# Redesigning a nanobody against primosomal replication protein N

A leucine lies exposed on a strand of primosomal replication protein N from a Betaproteobacteria bacterium, with a valine nearby and charged side chains on neighbouring strands. This patch is the site for a 113-residue nanobody.

Target sequence: MGPESNSVSLQAVLLSMQSLRYTPGGVAMIDAVLSHRSTQREGGHPRQVELDMSARFADRAAEQLSRTPLGSVLRVQGFLAPRRRGSKSVLLHVTEFQQDPTPASLSGSV

Starting nanobody: QVQLVESGGGLVQPGRSLRLSCAASGYDFSGKTMAWYRQAPGKQRELVASIISSGTPGYADSVKGRFTISRDNGKNTVYLQMNSLKPEDTAVYYCNVVLTDYWGQGTQVTVSS

The predicted pose of the binder on its target:
């Protein structure tokens, strides 16, 4: 179980990532953009959800991401935080992820 | 029906430029994330550039600084400006509506002396 009341699971395509970098304390970091599309139910009705999310991968997740091809479908777990103190923009902090097999709709197959 | 049509490919010498276009019909791009992929013979299709609905682009490391993706929502068209082309850019280039099975037929880019 992740931290109570701030846990996000998301399936998304890895659209882009910045170069692997390290904090002064030696923590590996990558900032990336993820793209999500799904149909959800809200009030008994289907709702199309499309979003692009700024994400930050740290430590082991950053190192793993650095070896992950763009366009890969990921299942990510993490939490939301302001991009910086006082910001209204949020950033998804990814604590772990797995690469999924590509669904038929993403592979370009018939 | 949704159609994506790529154009602008061709044979060029190294160091030259090409501009690819992807025009859509039957589908409105304006709220969608679009991408260019490429596939060279014997290789897997790879994502080259993406552009989210707000216009923020993303690029593979192999093309950063050389390729520029852009969109014109009024023309329902996405572009890929490819500068300083190298032989390793030789591939069929496809546009795609991300997370859908909407793909174009592709346009061939060949970079050779």
């Amino acid at each position: 179980m992740g931290p109570e009341s701030n846990s996000v699971s998301l399936q998304a395509v890895l659209l882009s990532m910045q170069s692997l970098r390290y904090t002064p304390g030696g923590v590996a970091m990558i900032d990336a953009v993820l793209s999500h599309r799904s149909t959800q139910r809200e009030g008994g009705h289907p709702r199309q959800v499309e979003l692009d999310m700024s994400a930050r991968f740290a430590d082991r997740a950053a190192e793993q991401l650095s070896r992950t091809p763009l366009g890969s479908v990921l299942r990510v777990q993490g939490f939301l935080a302001p991009r910086r103190r006082g910001s209204k923009s949020v950033l998804l902090h990814v604590t772990e992820f797995q690469q999924d097999p590509t669904p038929a709709s993403l592979s370009g197959s018939v | 029906q949704v159609q994506l049509v790529e154009s602008g490919g061709g044979l060029v010498q190294p160091g030259r430029s090409l501009r690819l276009s992807c025009a859509a019909s039957g589908y409105d791009f304006s709220g969608k994330t679009m991408a260019w992929y490429r596939q060279a013979p014997g290789k897997q299709r790879e994502l080259v550039a993406s552009i989210i609905s707000s216009g923020t682009p993303g690029y593979a490391d192999s093309v950063k600084g050389r390729f520029t993706i852009s969109r014109d929502n009024g023309k329902n068209t996405v572009y890929l400006q490819m500068n300083s082309l190298k032989p390793e850019d030789t591939a069929v280039y496809y546009c795609n509506v991300v997370l859908t099975d909407y793909w174009g037929q592709g346009t061939q880019v060949t970079v050779s002396s």

All structures here are predictions, and every change in binding is a computer's estimate, with nothing measured. Numbering runs sequentially along each chain and follows no antibody scheme. Every change is made in the nanobody, and each step is compared with the working design, the best so far.

## Step 1: S50A, V98R and L99I

Binder S50 and V98 rest on target L15, V98 also meets target V13, and binder L99 lies against target V13, H36 and R37. What happens if they become alanine, arginine and isoleucine?

Predicted binding is sharply reduced, and no reliable pose emerges. Arginine's charge may suit the greasy V13 and L15 poorly, though the three changes cannot be separated.

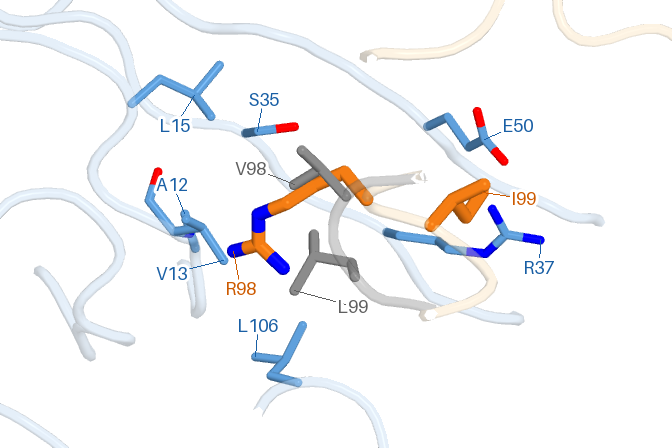
L99I and V98R laid onto the earlier pose near target V13, L15 and R37, with old side chains gray, new ones orange and target residues blue. Dashes in these pictures mark polar contacts in a single prediction; only those that persist from model to model count as bonds in the text.

## Step 2: K32G, T33S and V98I

Binder K32 forms a salt bridge with target E50, T33 touches target L15 and hydrogen-bonds to target D52, and V98 covers target V13 and L15. How do glycine, serine and isoleucine compare?

The modelled interaction gets weaker. I98 keeps both contacts and S33 keeps the hydrogen bond, but the salt bridge and position 33's contact with L15 disappear. Those losses probably explain the decline.

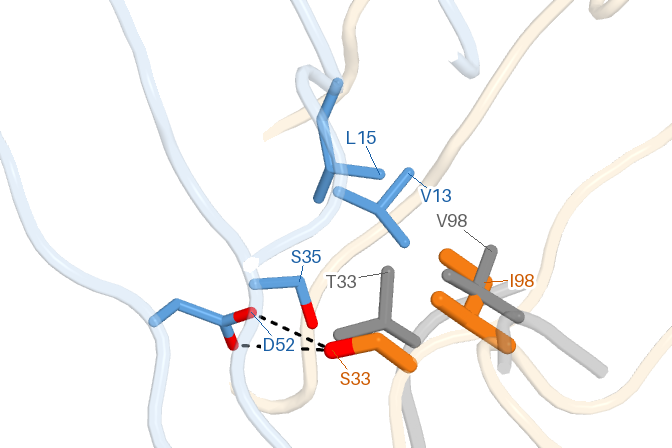
V98I and T33S beside target V13, L15 and D52.

## Step 3: T33Y and T100E

Binder T33 sits between target L15 and D52, while T100 leans on target R37. What do tyrosine and glutamate do here?

The modelled interface deteriorates badly, leaving no trustworthy pose. Glutamate could in principle pair with R37, so crowding by tyrosine is a plausible, unproven cause.

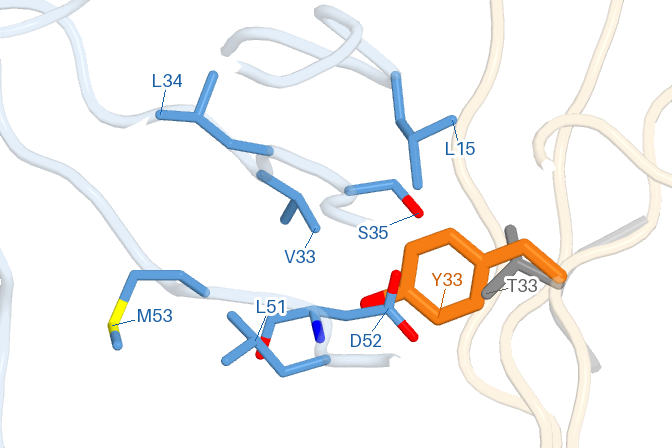
T33Y laid onto the earlier pose, near target L15, S35 and D52.

## Step 4: I52Y

Binder I52 presses against target D52. How does tyrosine fare, with its larger ring and a hydroxyl?

This single change is predicted to diminish binding greatly. The complex is too uncertain to read contacts from, but the ring may simply not fit.

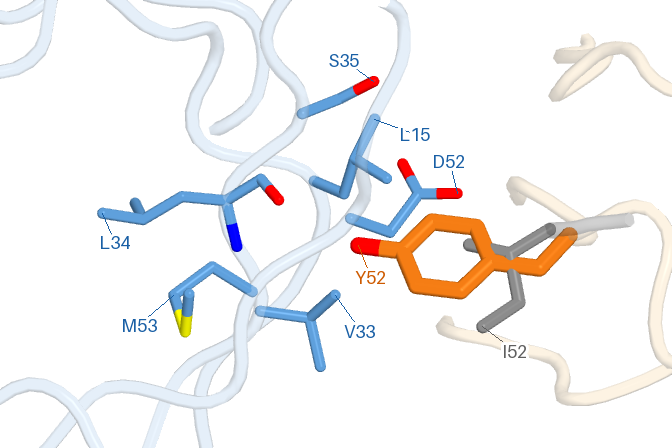
I52Y laid onto the earlier pose, near target L15, V33 and D52.

## Step 5: K32R, T33L and T100H

Binder K32 pairs with target E50, T33 meets target L15 and D52, and T100 touches target R37. What follows from enlarging all three?

The modelled interaction becomes far weaker, with no dependable pose. Arginine preserves the charge, whereas leucine adds bulk and cannot hydrogen-bond to D52. Position 33 is therefore one suspect.

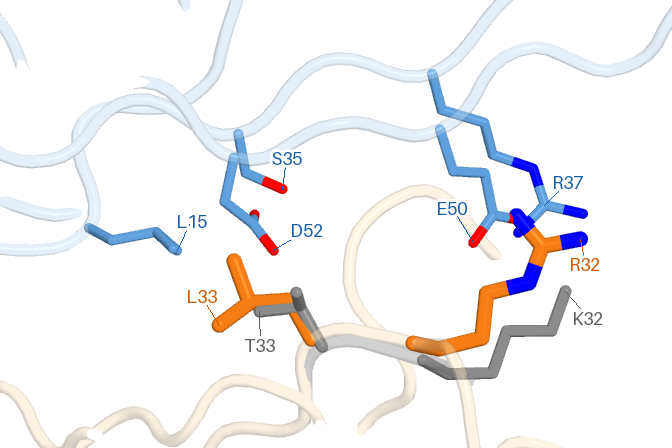
T33L and K32R laid onto the earlier pose, near target L15, E50 and D52.

## Step 6: V98H

Binder V98 nestles against target V13 and L15. Can histidine take its place?

Predicted binding falls steeply, and the nanobody has no convincing placement. A larger, polar ring is likely a poor match for two aliphatic side chains.

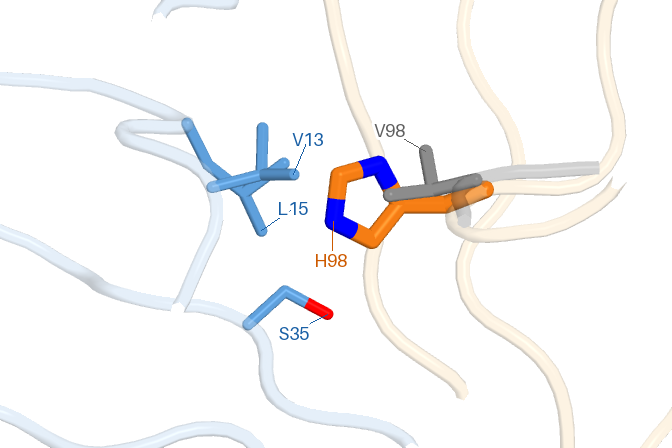
V98H laid onto the earlier pose, beside target V13 and L15.

## Step 7: L99Y

Binder L99 contacts target V13, H36 and R37. What difference does an aromatic ring make?

Predicted binding is essentially unchanged, so L99 stays. Tyrosine keeps those neighbours, reaches target Q11, A12 and L106, and hydrogen-bonds to the Q11 backbone. There seems to be room for a ring, though the contacts do not explain why nothing is gained.

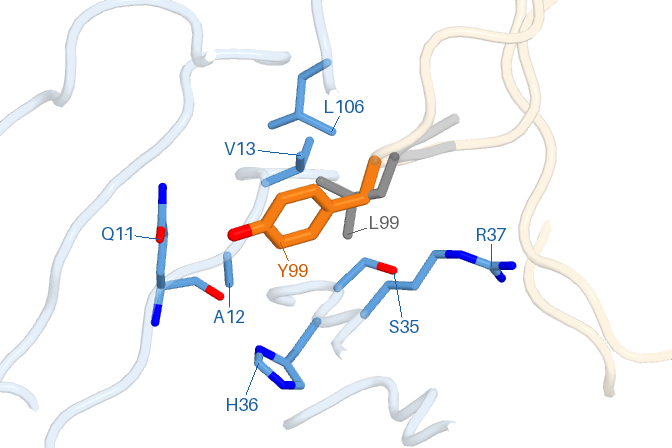
L99Y among target Q11, V13, H36, R37 and L106.

## Step 8: I52H and V98L

Binder I52 adjoins target D52, and V98 adjoins target V13 and L15. What comes of histidine and leucine?

The modelled interface deteriorates severely, and no credible pose remains. Both positions may be sensitive to shape, but either change alone could be responsible.

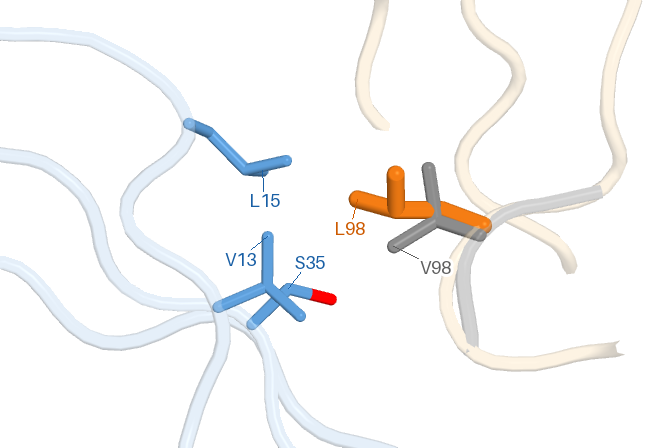
V98L laid onto the earlier pose, beside target V13 and L15.

## Step 9: L99W

Binder L99 still lies on target V13, H36 and R37. How does tryptophan behave there?

The modelled interface improves, and L99W enters the working design. W99 spreads across target Q11, A12, V13, S35, H36 and R37. It hydrogen-bonds to the side chain and backbone of S35, and its own backbone bonds to R37. Elsewhere, binder R45 gains a bond to the target G108 backbone, while binder K32 stops packing on E50 and sits farther from the like-charged R37. The broad indole probably helps by combining coverage with hydrogen bonding.

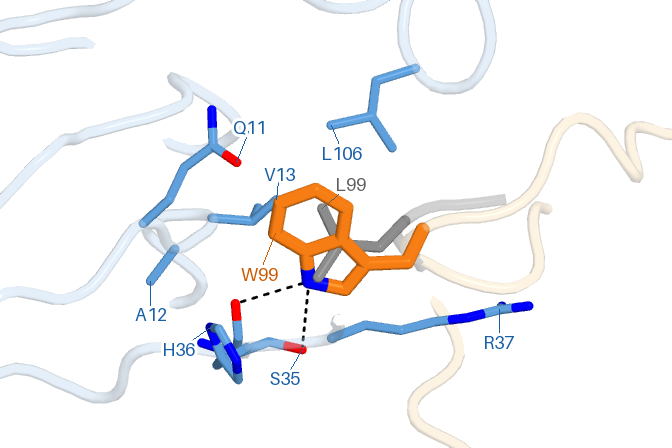
L99W among target Q11, V13, S35, H36 and R37.

## Step 10: T33V, V98I and W99F

Binder T33 meets target L15 and D52, V98 covers target V13 and L15, and W99 bonds to target S35. What if all three become purely hydrocarbon side chains?

Predicted binding stays about level, and the working design stands. V33 in the binder keeps L15 but loses the D52 bond, and I98 only grazes its partners. F99 still covers target V13 and S35 through R37, without bonding to S35. Several contacts with the target's tail also go. These losses do not explain the level result, though they suggest those hydrogen bonds are dispensable.

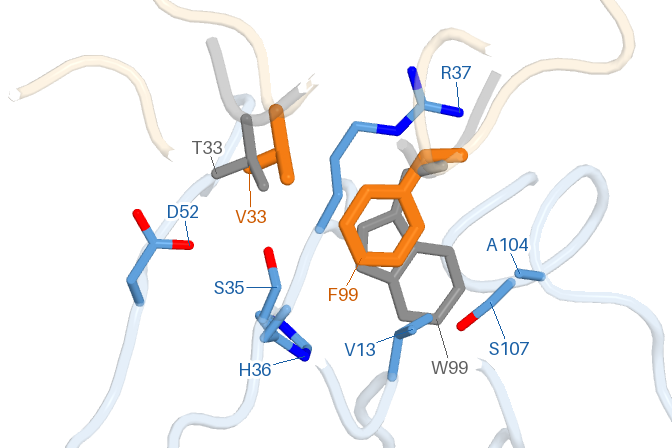
W99F and T33V near target V13, S35, R37 and D52.

## Step 11: T33H, W99V and D101L

Binder T33 touches target L15 and D52, W99 spans the strands around target V13 and S35, and D101 rests on target S105. How do histidine, valine and leucine perform?

Together they are predicted to diminish binding drastically, with no reliable pose. Valine cannot cover the area that tryptophan does, and a ring at 33 may add crowding.

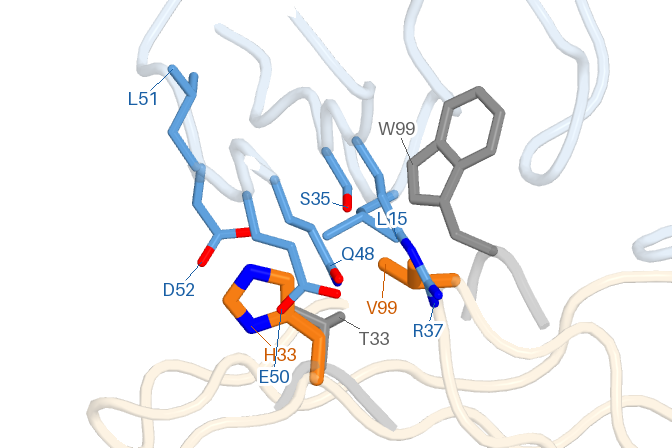
W99V and T33H laid onto the earlier pose, near target L15, S35, R37 and D52.

## Step 12: T100F and Y102W

Binder T100 now only brushes target R37, S105 and L106, and Y102 makes no lasting target contact. What do larger side chains bring?

The modelled interaction gets stronger, and both changes are kept. F100 packs against R37, while W102 still has no stable partner. Binder T33 loses its bond to D52, W99 its backbone bond to R37, and W103 its contact with target G108. An aromatic face suits arginine's flat, charged end, making F100 the likelier contributor, although it is not tested alone.

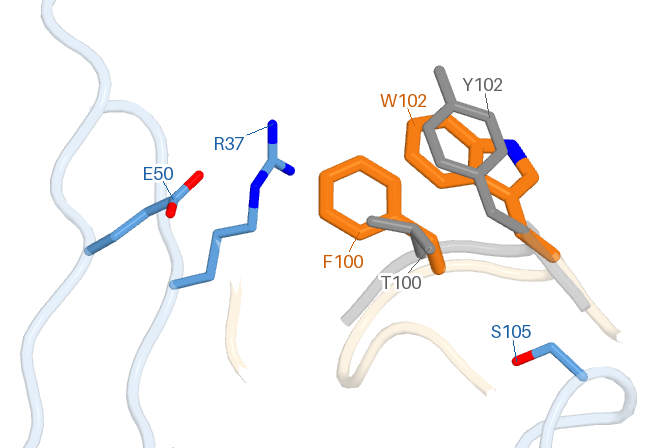
T100F and Y102W, with target R37, E50 and S105.

## Step 13: S50I and D101S

Binder S50 lies against target L15, and D101 has no persistent contact at this stage. What is the effect of isoleucine and serine?

Predicted binding is greatly reduced, and the pose is uncertain. Isoleucine matches leucine chemically but may lack room. Since S50A also belongs to a much weaker variant, serine's hydroxyl could matter too, though neither change is isolated.

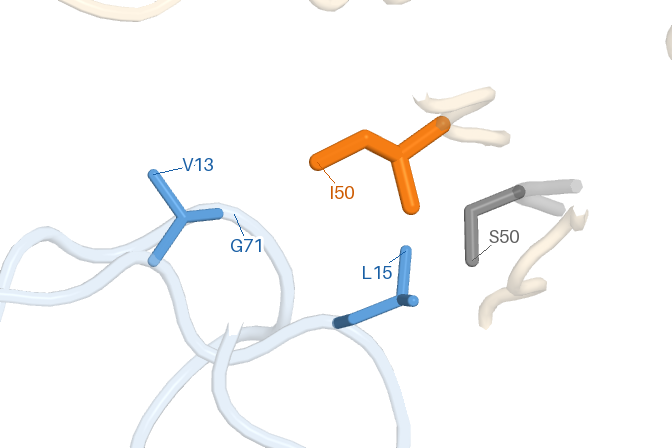
S50I near target V13, L15 and G71.

## Step 14: Y59Q and W99Y

Binder Y59 skims target S16 and L70, while W99 covers target Q11, A12, V13 and S35 through R37. How do glutamine and tyrosine compare?

The modelled interface deteriorates markedly. Q59 makes the same faint contacts. Y99 retains the bond to the S35 backbone but loses Q11, A12 and the S35 side-chain bond. Phenylalanine gives up as much in step 10 without a net penalty, so these contacts do not account for so large a drop.

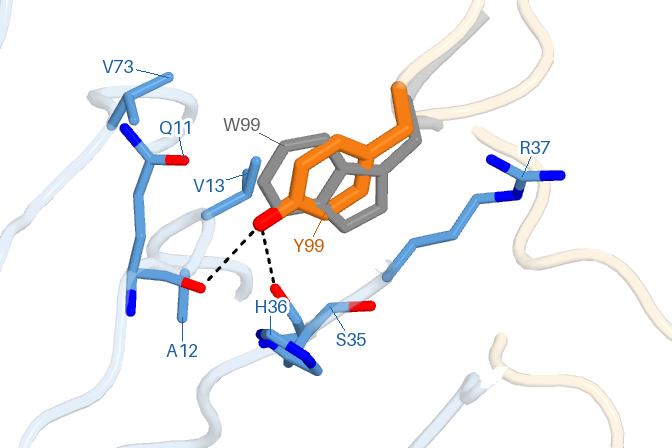
W99Y among target Q11, A12, V13, S35 and R37.

## Step 15: G31F, T33D and S53K

Binder G31 hardly reaches target E50, T33 rests on target L15, and S53 has no regular partner. What happens with a new ring and two opposite charges?

The combination is predicted to boost binding, and all three changes carry forward. K53 forms a salt bridge with target D52. D33 keeps L15 and hydrogen-bonds to target S35, whose side chain no longer bonds to W99. F31 remains marginal. The new bridge and bond may outweigh the repulsion between D33 and D52, but individual shares are unknown.

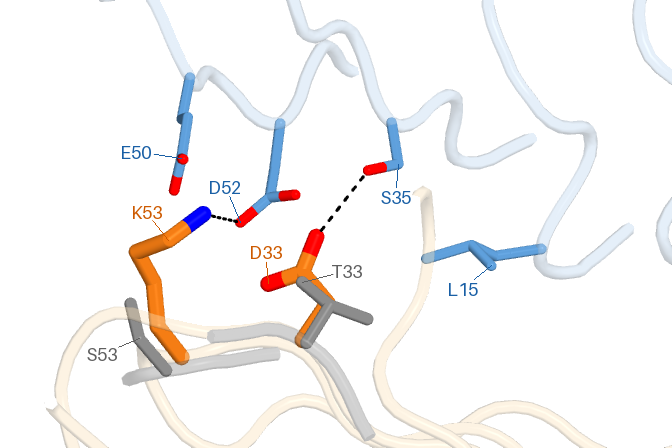
T33D and S53K beside target L15, S35, E50 and D52.

## Step 16: D33R

Binder D33 touches target L15 and bonds to target S35, close to the like-charged D52. What does reversing its charge do?

The modelled interaction gets weaker. R33 forms salt bridges with target E50 and D52, and binder R45 again bonds to the target G108 backbone. However, the L15 and S35 contacts vanish, as does K53's bridge. Arginine appears to compete with K53 while abandoning what the shorter residue holds.

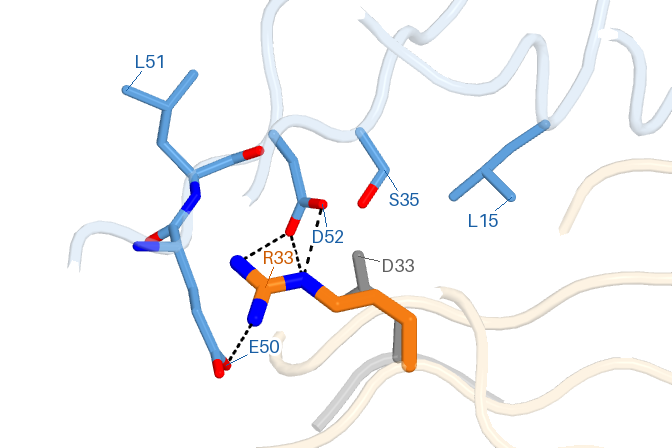
D33R near target L15, S35, E50 and D52.

## Step 17: D33W

Binder D33 again starts against target L15 and S35, near D52. How does a large, uncharged ring fare?

Predicted binding drops heavily, and no believable pose is found. Together with the tyrosine, leucine and histidine variants, this suggests that position 33 has little room for bulk.

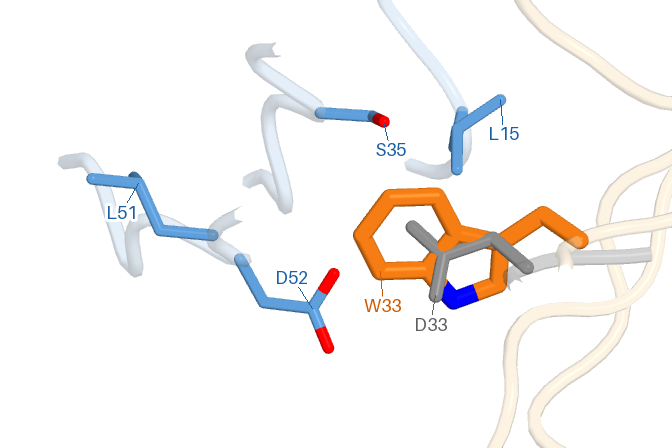
D33W near target L15, S35 and D52.

## Step 18: G58T and D101H

Binder G58 barely meets target S16, and D101 lightly touches target S105. What results from threonine and histidine at these edges?

The modelled interface deteriorates sharply, with no secure pose. Such faint contacts do not explain the loss. Replacing glycine could strain the backbone, or D101 could help shape its loop.

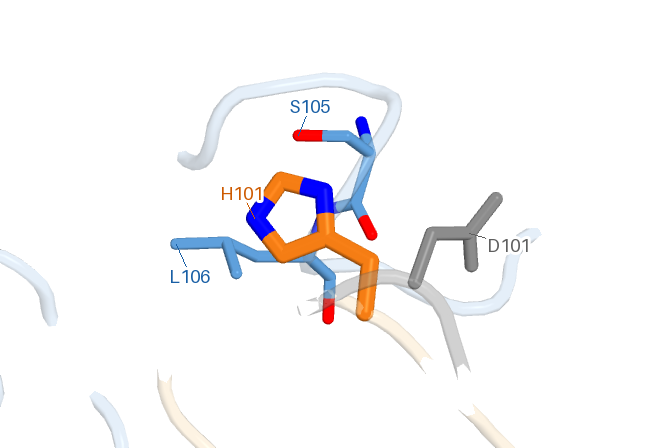
D101H laid onto the earlier pose, near target S105 and L106.

## The best design

The design from step 15 is best overall, carrying G31F, T33D, S53K, L99W, T100F and Y102W. Its predicted binding is far stronger than the starting nanobody's, and its interface is modelled with confidence.

Its sequence: QVQLVESGGGLVQPGRSLRLSCAASGYDFSFKDMAWYRQAPGKQRELVASIIKSGTPGYADSVKGRFTISRDNGKNTVYLQMNSLKPEDTAVYYCNVVWFDWWGQGTQVTVSS

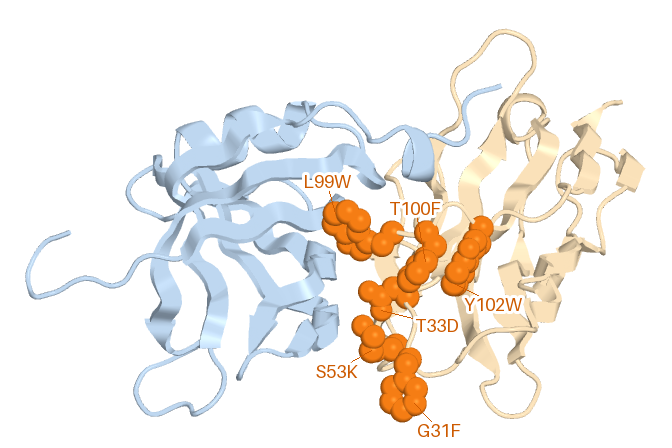
The final complex, with the target pale blue, the binder pale orange and side chains that differ from the start as orange spheres.

## What this target wants

The predictions favor compact side chains around target V13 and L15: valine at binder 98, serine at 50 and a short residue such as aspartate at 33, which also bonds to target S35. Binder 99 has room for a broad ring, with tryptophan the clearest single gain, and phenylalanine at 100 appears to suit target R37.

Target E50 and D52 pair with lysines at binder 32 and 53, while binder I52 packs against D52. Framework L47 covers target L70 and G71, and binder S50 and K64 bond to the backbone at target L15 and M17, respectively.

The predictions argue against bulky residues at binder 33, rings at 52, and large polar side chains at 98. Replacing S50, G58, Y59 or D101 also calls for caution, although those changes are only tested in combination. Extra salt bridges are not necessarily favored when they displace existing contacts.